The target is a thioredoxin-dependent peroxiredoxin from Marinilabiliaceae.

Target sequence: MKLKEKQFAPDFTATDIYGNTFRLSDLRGKKIVLGFYRNVACPFCNRRVHQLMLNSVKLKNSNAAIVFLFESSNEKLKKSTFHKGISPWPLIGDPEQEVYKKYGVGTSVMKMMRTFVSANPMKAMKEAKENGYDTEKDEDASMAMIPADFFINENFMIERAHYGKHMDDHVPLEDLLAFAEAK

Starting nanobody, numbered sequentially along the chain: QVQLQESGGGLVQAGGSLRLSCATSTHISSFALVAWFRQAPGKEREFVAVLKISSGSTDYANSVKNRFTISRDNAKNTVYLQMNSLKPEDTAVYYCAAILQEYWGGYGFLVPNWGQGTQVTVSS

Predicted structure:
């Protein structure tokens, strides 16, 4: 079931790619940008990660914590030189989709089909190769996972719940930067 | 190279029925899914129906639910769209699209094979 704005964020505990225990509620008091991504090979998701890396100085100078969840395993994420560049932001593989389920994030064949007319996969694949974020495919991926983004304020309440309409639909970058930088 | 060819379009009175066919150049079992889309003049192409080949499960756009049925005939390598209770707003070029099973687990699943389209015109 989709989460609503102005509710408390569901807490969770997970293991990050380096074996460290991560608990979302340990970030209480900070702004949190929590991203639910598809698999490690998705050019749309990797474009968003690349965009965040290009803005890392702004984001690190803010009081915001940026947290990345992927449906790929920690093992597959750790093999990716590109995704290790997310450090020091938390990077967590959730191949069983346990956290995805808590946040109402899941697969949609209809939204996957919408991607074919609402986005440009061939251009995204070219951009990934040109910019160095094309990665090995993930044979275990669900294939129809739809991304989502959540802005969680300093009181651990959801301020923005963005459920993607297709595979290339992450929350607008300018909205993310505005949230992270706001005082 | 997989080829898809739609047929069965035409002019029909409102309330009537048509069956569209999507003939494929390879076995149906080689696809992960086959879908129908449509595009009315001046509008963007929209999803109509999808058939997941391995499970046989189907899904439909709300605007066509309970009026349209997607099905297949494996012996003829053909996917059908049965369109009943047709309305003037169903007027469009109908396209079939398919994703090969072998492209699961990579970027290829995001690039479907498209047919050329077949015109459906529903008069009032």
């Amino acid at each position: 079931m989709k989460l609503k704005e102005k509710q408390f964020a569901p807490d969770f505990t997970a293991t990050d790619i380096y074996g460290n225990t991560f608990r979302l509620s340990d970030l209480r008091g900070k702004k949190i940008v929590l991203g639910f991504y598809r698999n490690v090979a998705c050019p749309f998701c990797n474009r968003r990660v690349h965009q965040l890396m290009l803005n890392s100085v702004k984001l690190k100078n803010s009081n915001a914590a940026i947290v990345f969840l992927f449906e790929s395993s920690n093992e597959k994420l750790k093999k990716s030189t590109f995704h290790k560049g997310i450090s020091p932001w938390p990077l967590i593989g959730d191949p069983e989709q346990e956290v995805y389920k808590k946040y109402g994030v899941g697969t949609s064949v209809m939204k996957m089909m919408r991607t074919f007319v609402s986005a440009n996969p061939m251009k995204a694949m070219k951009e990934a190769k040109e910019n160095g974020y094309d990665t090995e495919k993930d044979e275990d991926a669900s294939m129809a996972m739809i991304p989502a983004d959540f802005f969680i304020n300093e009181n651990f309440m959801i301020e923005r719940a963005h459920y993607g309409k297709h595979m290339d639909d992450h929350v607008p970058l300018e909205d993310l930067l505005a949230f992270a930088e706001a005082k | 190279q997989v080829q898809l060819q739609e047929s069965g379009g035409g002019l029909v009175q409102a309330g009537g029925s048509l069956r569209l066919s999507c003939a494929t150049s390879t076995h149906i079992s080689s696809f992960a899914l086959v879908a129908w889309f449509r595009q009315a003049p001046g509008k963007e192409r929209e999803f109509v129906a999808v058939l997941k080949i391995s499970s046989g499960s189907t899904d439909y756009a709300n605007s066509v639910k309970n009026r349209f049925t997607i099905s297949r005939d494996n012996a003829k390598n053909t996917v059908y769209l049965q369109m009943n209770s047709l309305k003037p707003e169903d007027t469009a070029v109908y396209y079939c699209a398919a994703i090969l099973q072998e492209y699961w687990g990579g970027y290829g699943f995001l690039v479907p094979n498209w047919g050329q389209g077949t015109q459906v015109t529903v008069s009032s």

All structures and binding effects here are computed, not measured, and may be mistaken.

In the first trial, swapping in L33G is predicted to leave the nanobody a much weaker binder. The CDR1 leucine lies against the target's helical M112 and M113, and with glycine there the complex cannot be placed reliably. The methionines probably need a nonpolar partner here. The starting design remains the reference, the best design so far.

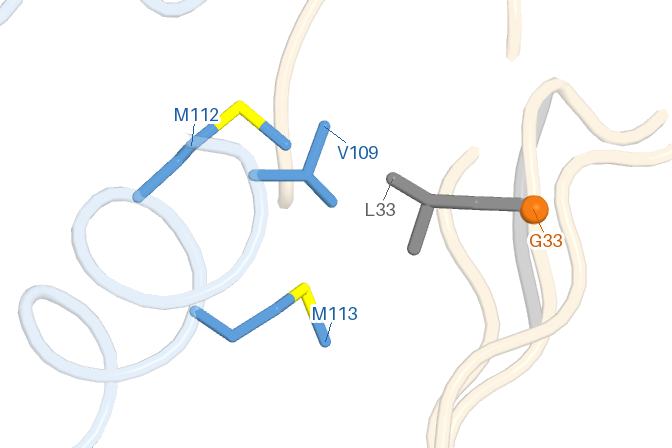
L33G, laid onto the earlier pose near target V109, M112 and M113, with the old side chain gray, the new one orange and target residues blue. In every panel, a dashed line is a polar contact in that particular model; the discussion ignores those that don't recur across predictions.

Together, F109V and L110P in CDR3 push predicted binding upward. The two positions roughly trade partners: valine takes over the leucine's contact with target F44 and adds P43, P121 and M125, while proline inherits target M112, M143 and M167 from the phenylalanine and adds F116. The backbone of binder G108 gains a hydrogen bond to target N39, although CDR2 loses hold of target V109. The loop seems to fit the hydrophobic surface better, but neither substitution can be credited alone. This design becomes the reference.

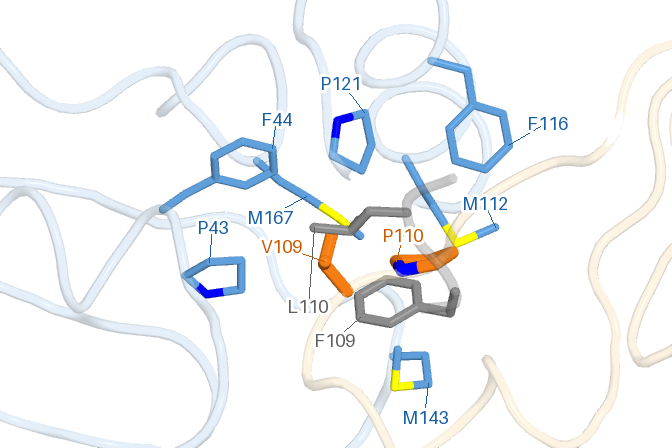
F109V and L110P among target P43, F44, M112, F116, P121, M143 and M167, with the old binder laid onto the new pose.

The CDR3 substitutions W104M and P110A reduce predicted affinity. Methionine keeps the tryptophan's contact with target M143 but not M112, and alanine only grazes target F116 and P121, where proline met F116 and three methionines. Binder G106 gains a backbone hydrogen bond to target D138, while G108 loses its bond to N39. Reduced nonpolar coverage is a plausible cause, and the pair is discarded.

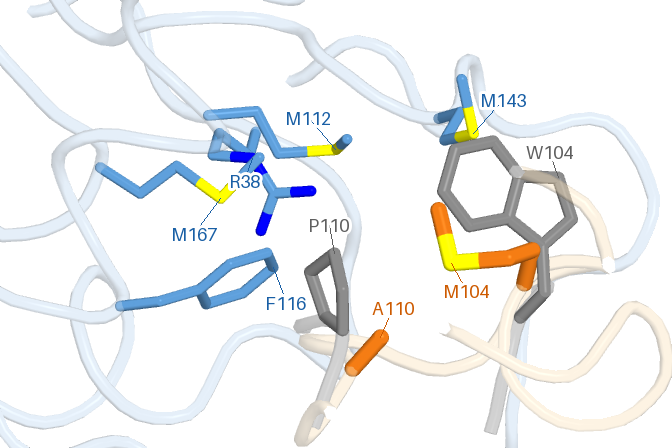
W104M and P110A near target R38, M112, F116, M143 and M167.

The binder bearing L33V is modelled to engage the target more tightly than the reference does. Leucine rested on target M113, whereas valine only brushes V109, M112 and M113. Other binder residues find new partners, however: V50 meets target V109, D59 meets M110 and I99 meets M113, while a few contacts elsewhere lapse. A shorter side chain that is still nonpolar may let its neighbors settle against the helix. L33V joins the reference.

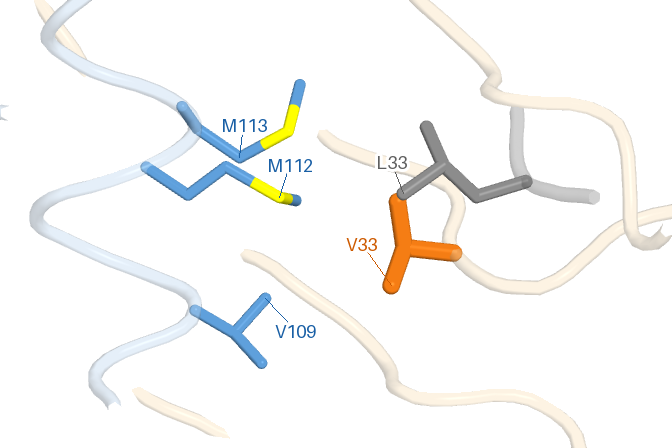
L33V beside target V109, M112 and M113.

Swapping in D59N in CDR2 and G106T in CDR3 is expected to leave a weaker binder. Asparagine touches target M110 just as aspartate did. Threonine merely skims target K137, and the backbone hydrogen bond that G106 makes to D138 in the reference disappears. A β-branched residue may restrict a backbone shape that glycine allows, but this trial cannot separate the two substitutions. Neither is kept.

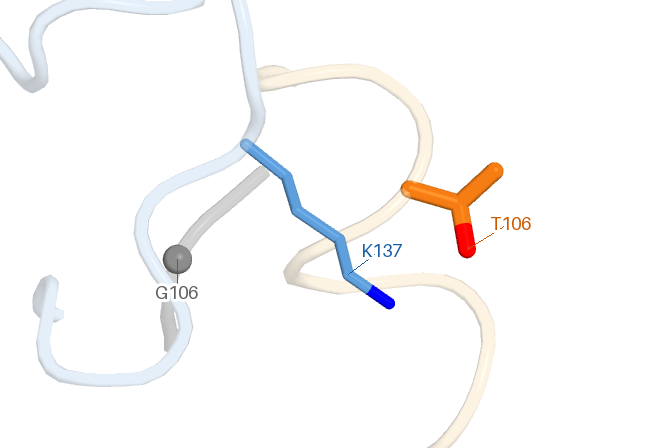
G106T near target K137, with the old binder laid onto the new pose.

K52Q pushes computed binding upward. The CDR2 lysine has no lasting partner in the reference, while glutamine settles against target V109. A neutral amide is probably easier than a charged amine to accommodate beside this nonpolar side chain. K52Q is carried forward.

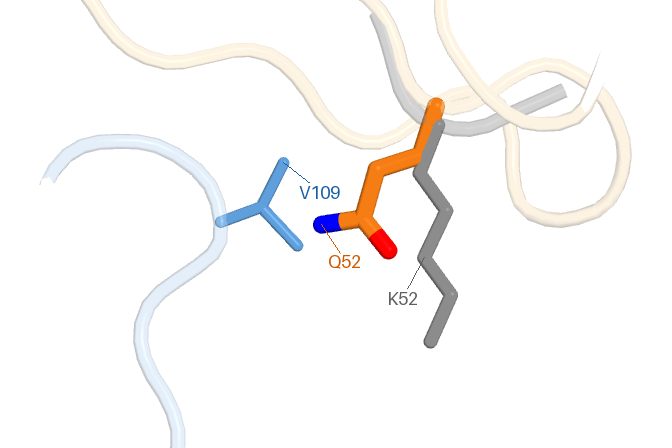
K52Q next to target V109.

The G105K substitution is about neutral with respect to predicted affinity. This CDR3 glycine lightly touches target D138, E139, A141 and M143, and lysine makes only glancing contact with E139 and M143. Despite the acidic loop nearby, no salt bridge appears, perhaps because the lysine stays largely in water. The reference is unchanged.

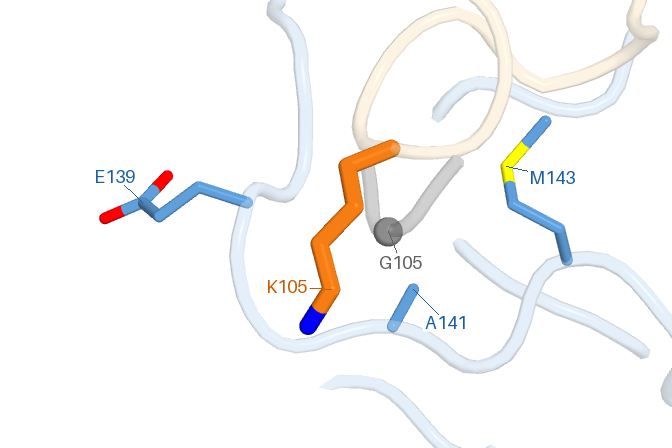
G105K near target E139, A141 and M143.

The binder bearing I99E is predicted to engage the target far less tightly than the reference does. The CDR3 isoleucine sits against target M113 and F116, whereas glutamate finds no steady partner. A carboxylate is costly to strip of water, and these side chains offer nothing to pair with it, which likely outweighs a few contacts gained elsewhere. I99 stays.

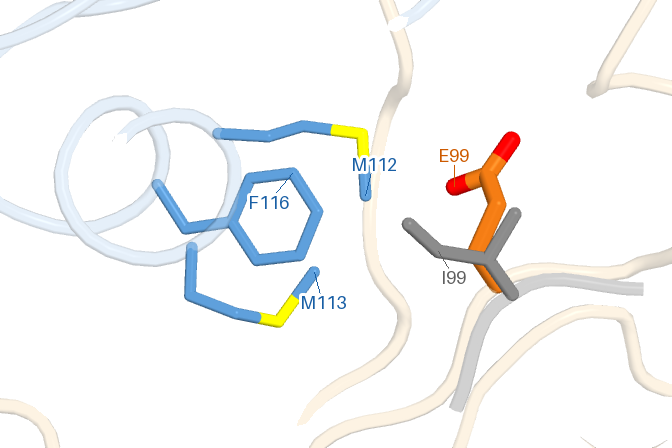
I99E facing target M112, M113 and F116.

Swapping in A35Y in CDR1 and Y107D in CDR3 is expected to leave a much weaker binder. In the reference, the alanine touches target M113 and the tyrosine leans on K137; the variant has no dependable docked structure. A large ring may not fit in the alanine's place, and aspartate may be unwelcome near target D138 and E139, but either could be responsible. Both are dropped.

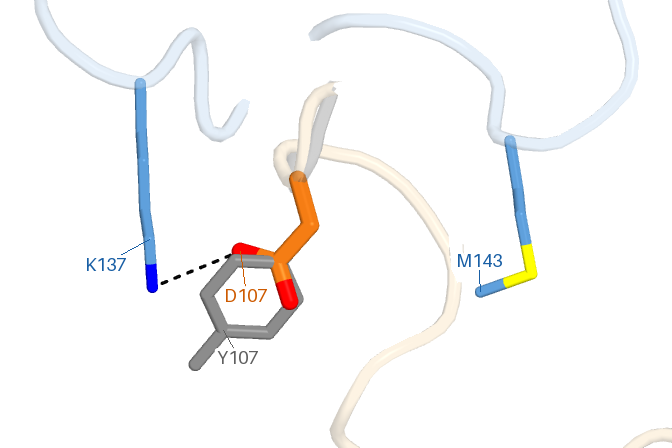
Y107D near target K137 and M143.

P112L in CDR3 leaves predicted binding about where it was. Leucine keeps the proline's contact with target F116 and also reaches M113. Meanwhile, binder I99 loses both of those partners and A35 loses M113, so the larger side chain seems to redistribute contact without adding any benefit. The reference keeps its proline.

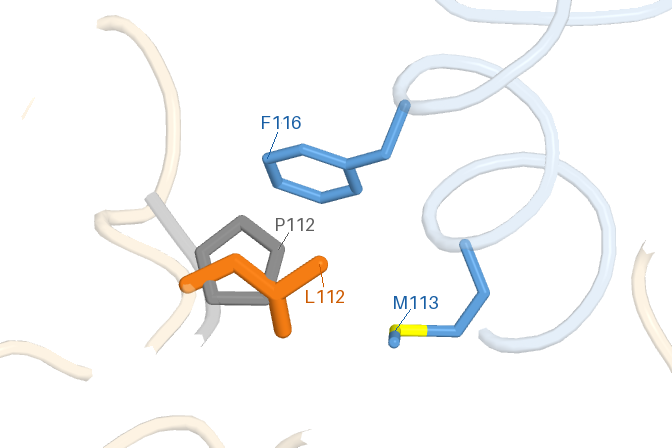
P112L against target M113 and F116.

The CDR3 substitutions Y103S and G105P are together roughly neutral for modelled affinity. The tyrosine only grazed target M143, and serine has no stable contact. Proline, like the glycine before it, skims the target loop around D138 and E139. Binder W104 trades target M112 for A141, while I99 picks up M112. Positions 103 and 105 appear peripheral, and the pair is not adopted.

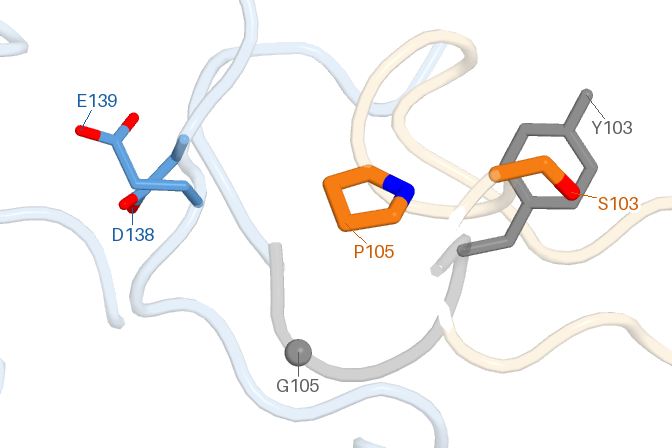
Y103S and G105P near target D138 and E139, with the old binder laid onto the new pose.

The binder bearing V33R and V109T is computed to engage the target far less tightly than the reference does. Its CDR1 valine had touched target M113 and its CDR3 valine P43, F44 and P121, but no trustworthy arrangement emerges once both are replaced. Arginine brings bulk and charge, and threonine puts a hydroxyl in place of a methyl group. Either could disrupt a nonpolar patch, and both valines stay.

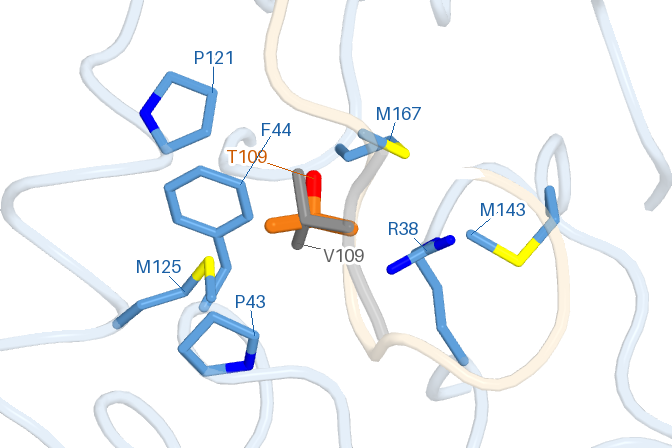
V109T amid target R38, P43, F44, P121, M125, M143 and M167.

Swapping in V33L and G106S is predicted to leave about an equally good binder. The restored leucine contacts target M112 as well as M113. Serine, like threonine earlier, gives up the backbone hydrogen bond to target D138 and only brushes K137. Binder G108 regains its bond to target N39, while Q52 loses target V109. Gains and losses may cancel, suggesting that the D138 bond is dispensable and that valine's edge at position 33 depends on context. The reference stands.

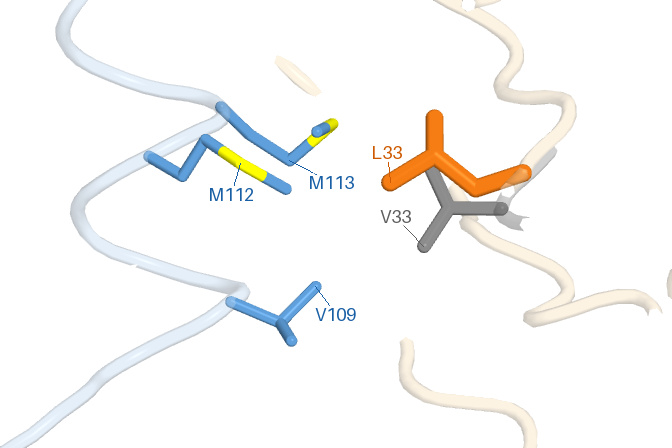
V33L beside target V109, M112 and M113.

A35V pushes predicted binding sharply downward. Valine still touches target M113, but the binder's framework F47 loses target M113 and R114, and D59 loses M110. Two extra methyl groups apparently wedge the helix away from these residues. Such crowding would also fit the trial with tyrosine here, and alanine is retained.

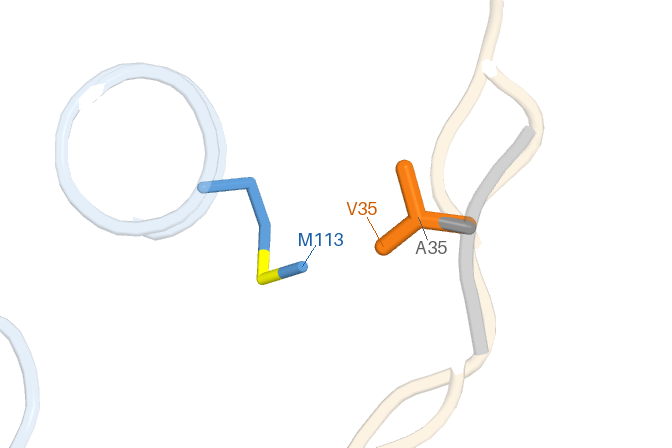
A35V against target M113.

The P112R substitution greatly reduces predicted affinity. Arginine preserves the contact with target F116, and binder I99 and P110 even gain target M112 and M167, respectively, so the contacts do not explain the loss. Since leucine was tolerated, a charge beside this hydrophobic surface is a likelier cause than the removal of proline. It is set aside.

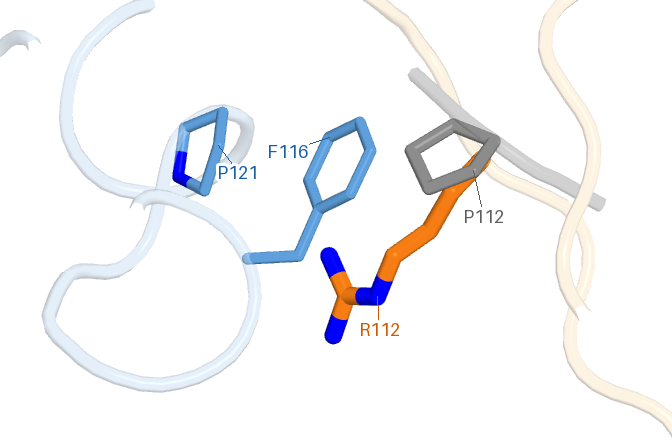
P112R near target F116 and P121.

The binder bearing Y107G and P112V is modelled to engage the target more tightly than the reference does. Glycine gives up the tyrosine's contact with target K137 and lies lightly along N39, A41, D138, A141, S142 and M143, while valine keeps the proline's contact with F116. Binder G108 recovers its hydrogen bond to target N39, V50 gains M110, and I99 shifts from M113 and F116 to M112. Losing the ring may let CDR3 approach more closely, though the valine's share is unknown. Both are kept.

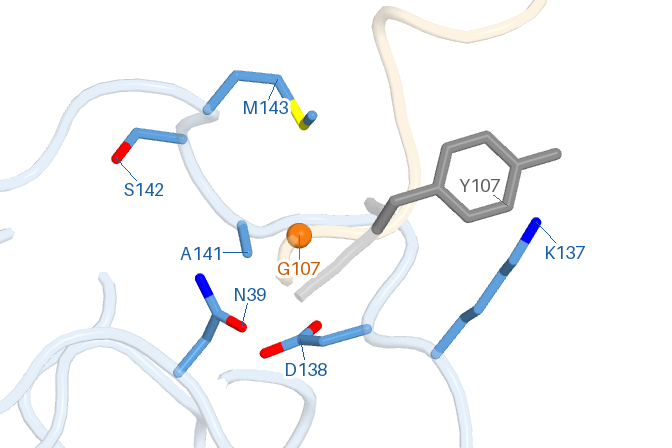
Y107G beside target N39, K137, D138, A141, S142 and M143.

This design is the best overall. It carries L33V, K52Q, Y107G, F109V, L110P and P112V, has a confidently modelled interface, and is predicted to bind far better than the starting nanobody.

Final sequence: QVQLQESGGGLVQAGGSLRLSCATSTHISSFAVVAWFRQAPGKEREFVAVLQISSGSTDYANSVKNRFTISRDNAKNTVYLQMNSLKPEDTAVYYCAAILQEYWGGGGVPVVNWGQGTQVTVSS

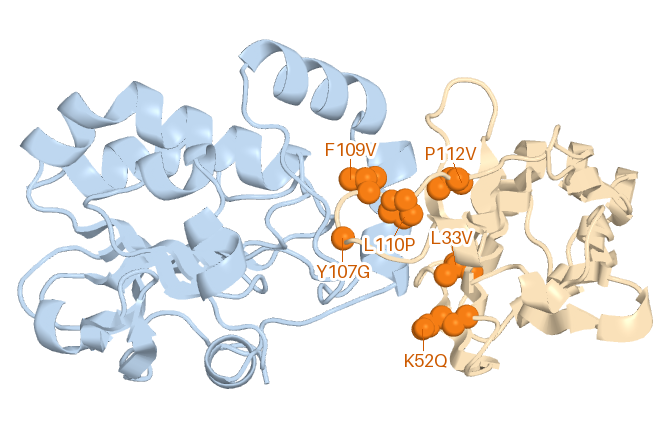
The final complex, with the target pale blue, the binder pale orange and side chains that differ from the start as orange spheres.

The predictions favor a closely fitted, largely nonpolar surface against the target's helical stretch from V109 to V117. On the binder, this means a modest aliphatic residue at 33, a small alanine at 35, neutral glutamine at 52 and hydrophobic residues at 99 and 112, supported by framework F37, R45 and F47 and by V50 and D59. In CDR3, they favor V109 against target P43, F44, F116, P121 and M167, P110 against F116 and M143, and W104 against M112 and M143. The glycines at 106 to 108 accompany backbone hydrogen bonds to target D138, R38 and N39, while positions 103 and 105 tolerate change. The predictions argue against stripping away the side chain at 33, enlarging the one at 35, or placing charge at 99 or 112. Less certainly, because these were tried only in pairs, they also disfavor charge at 33 or 107, polarity at 109 and smaller side chains at 104 and 110.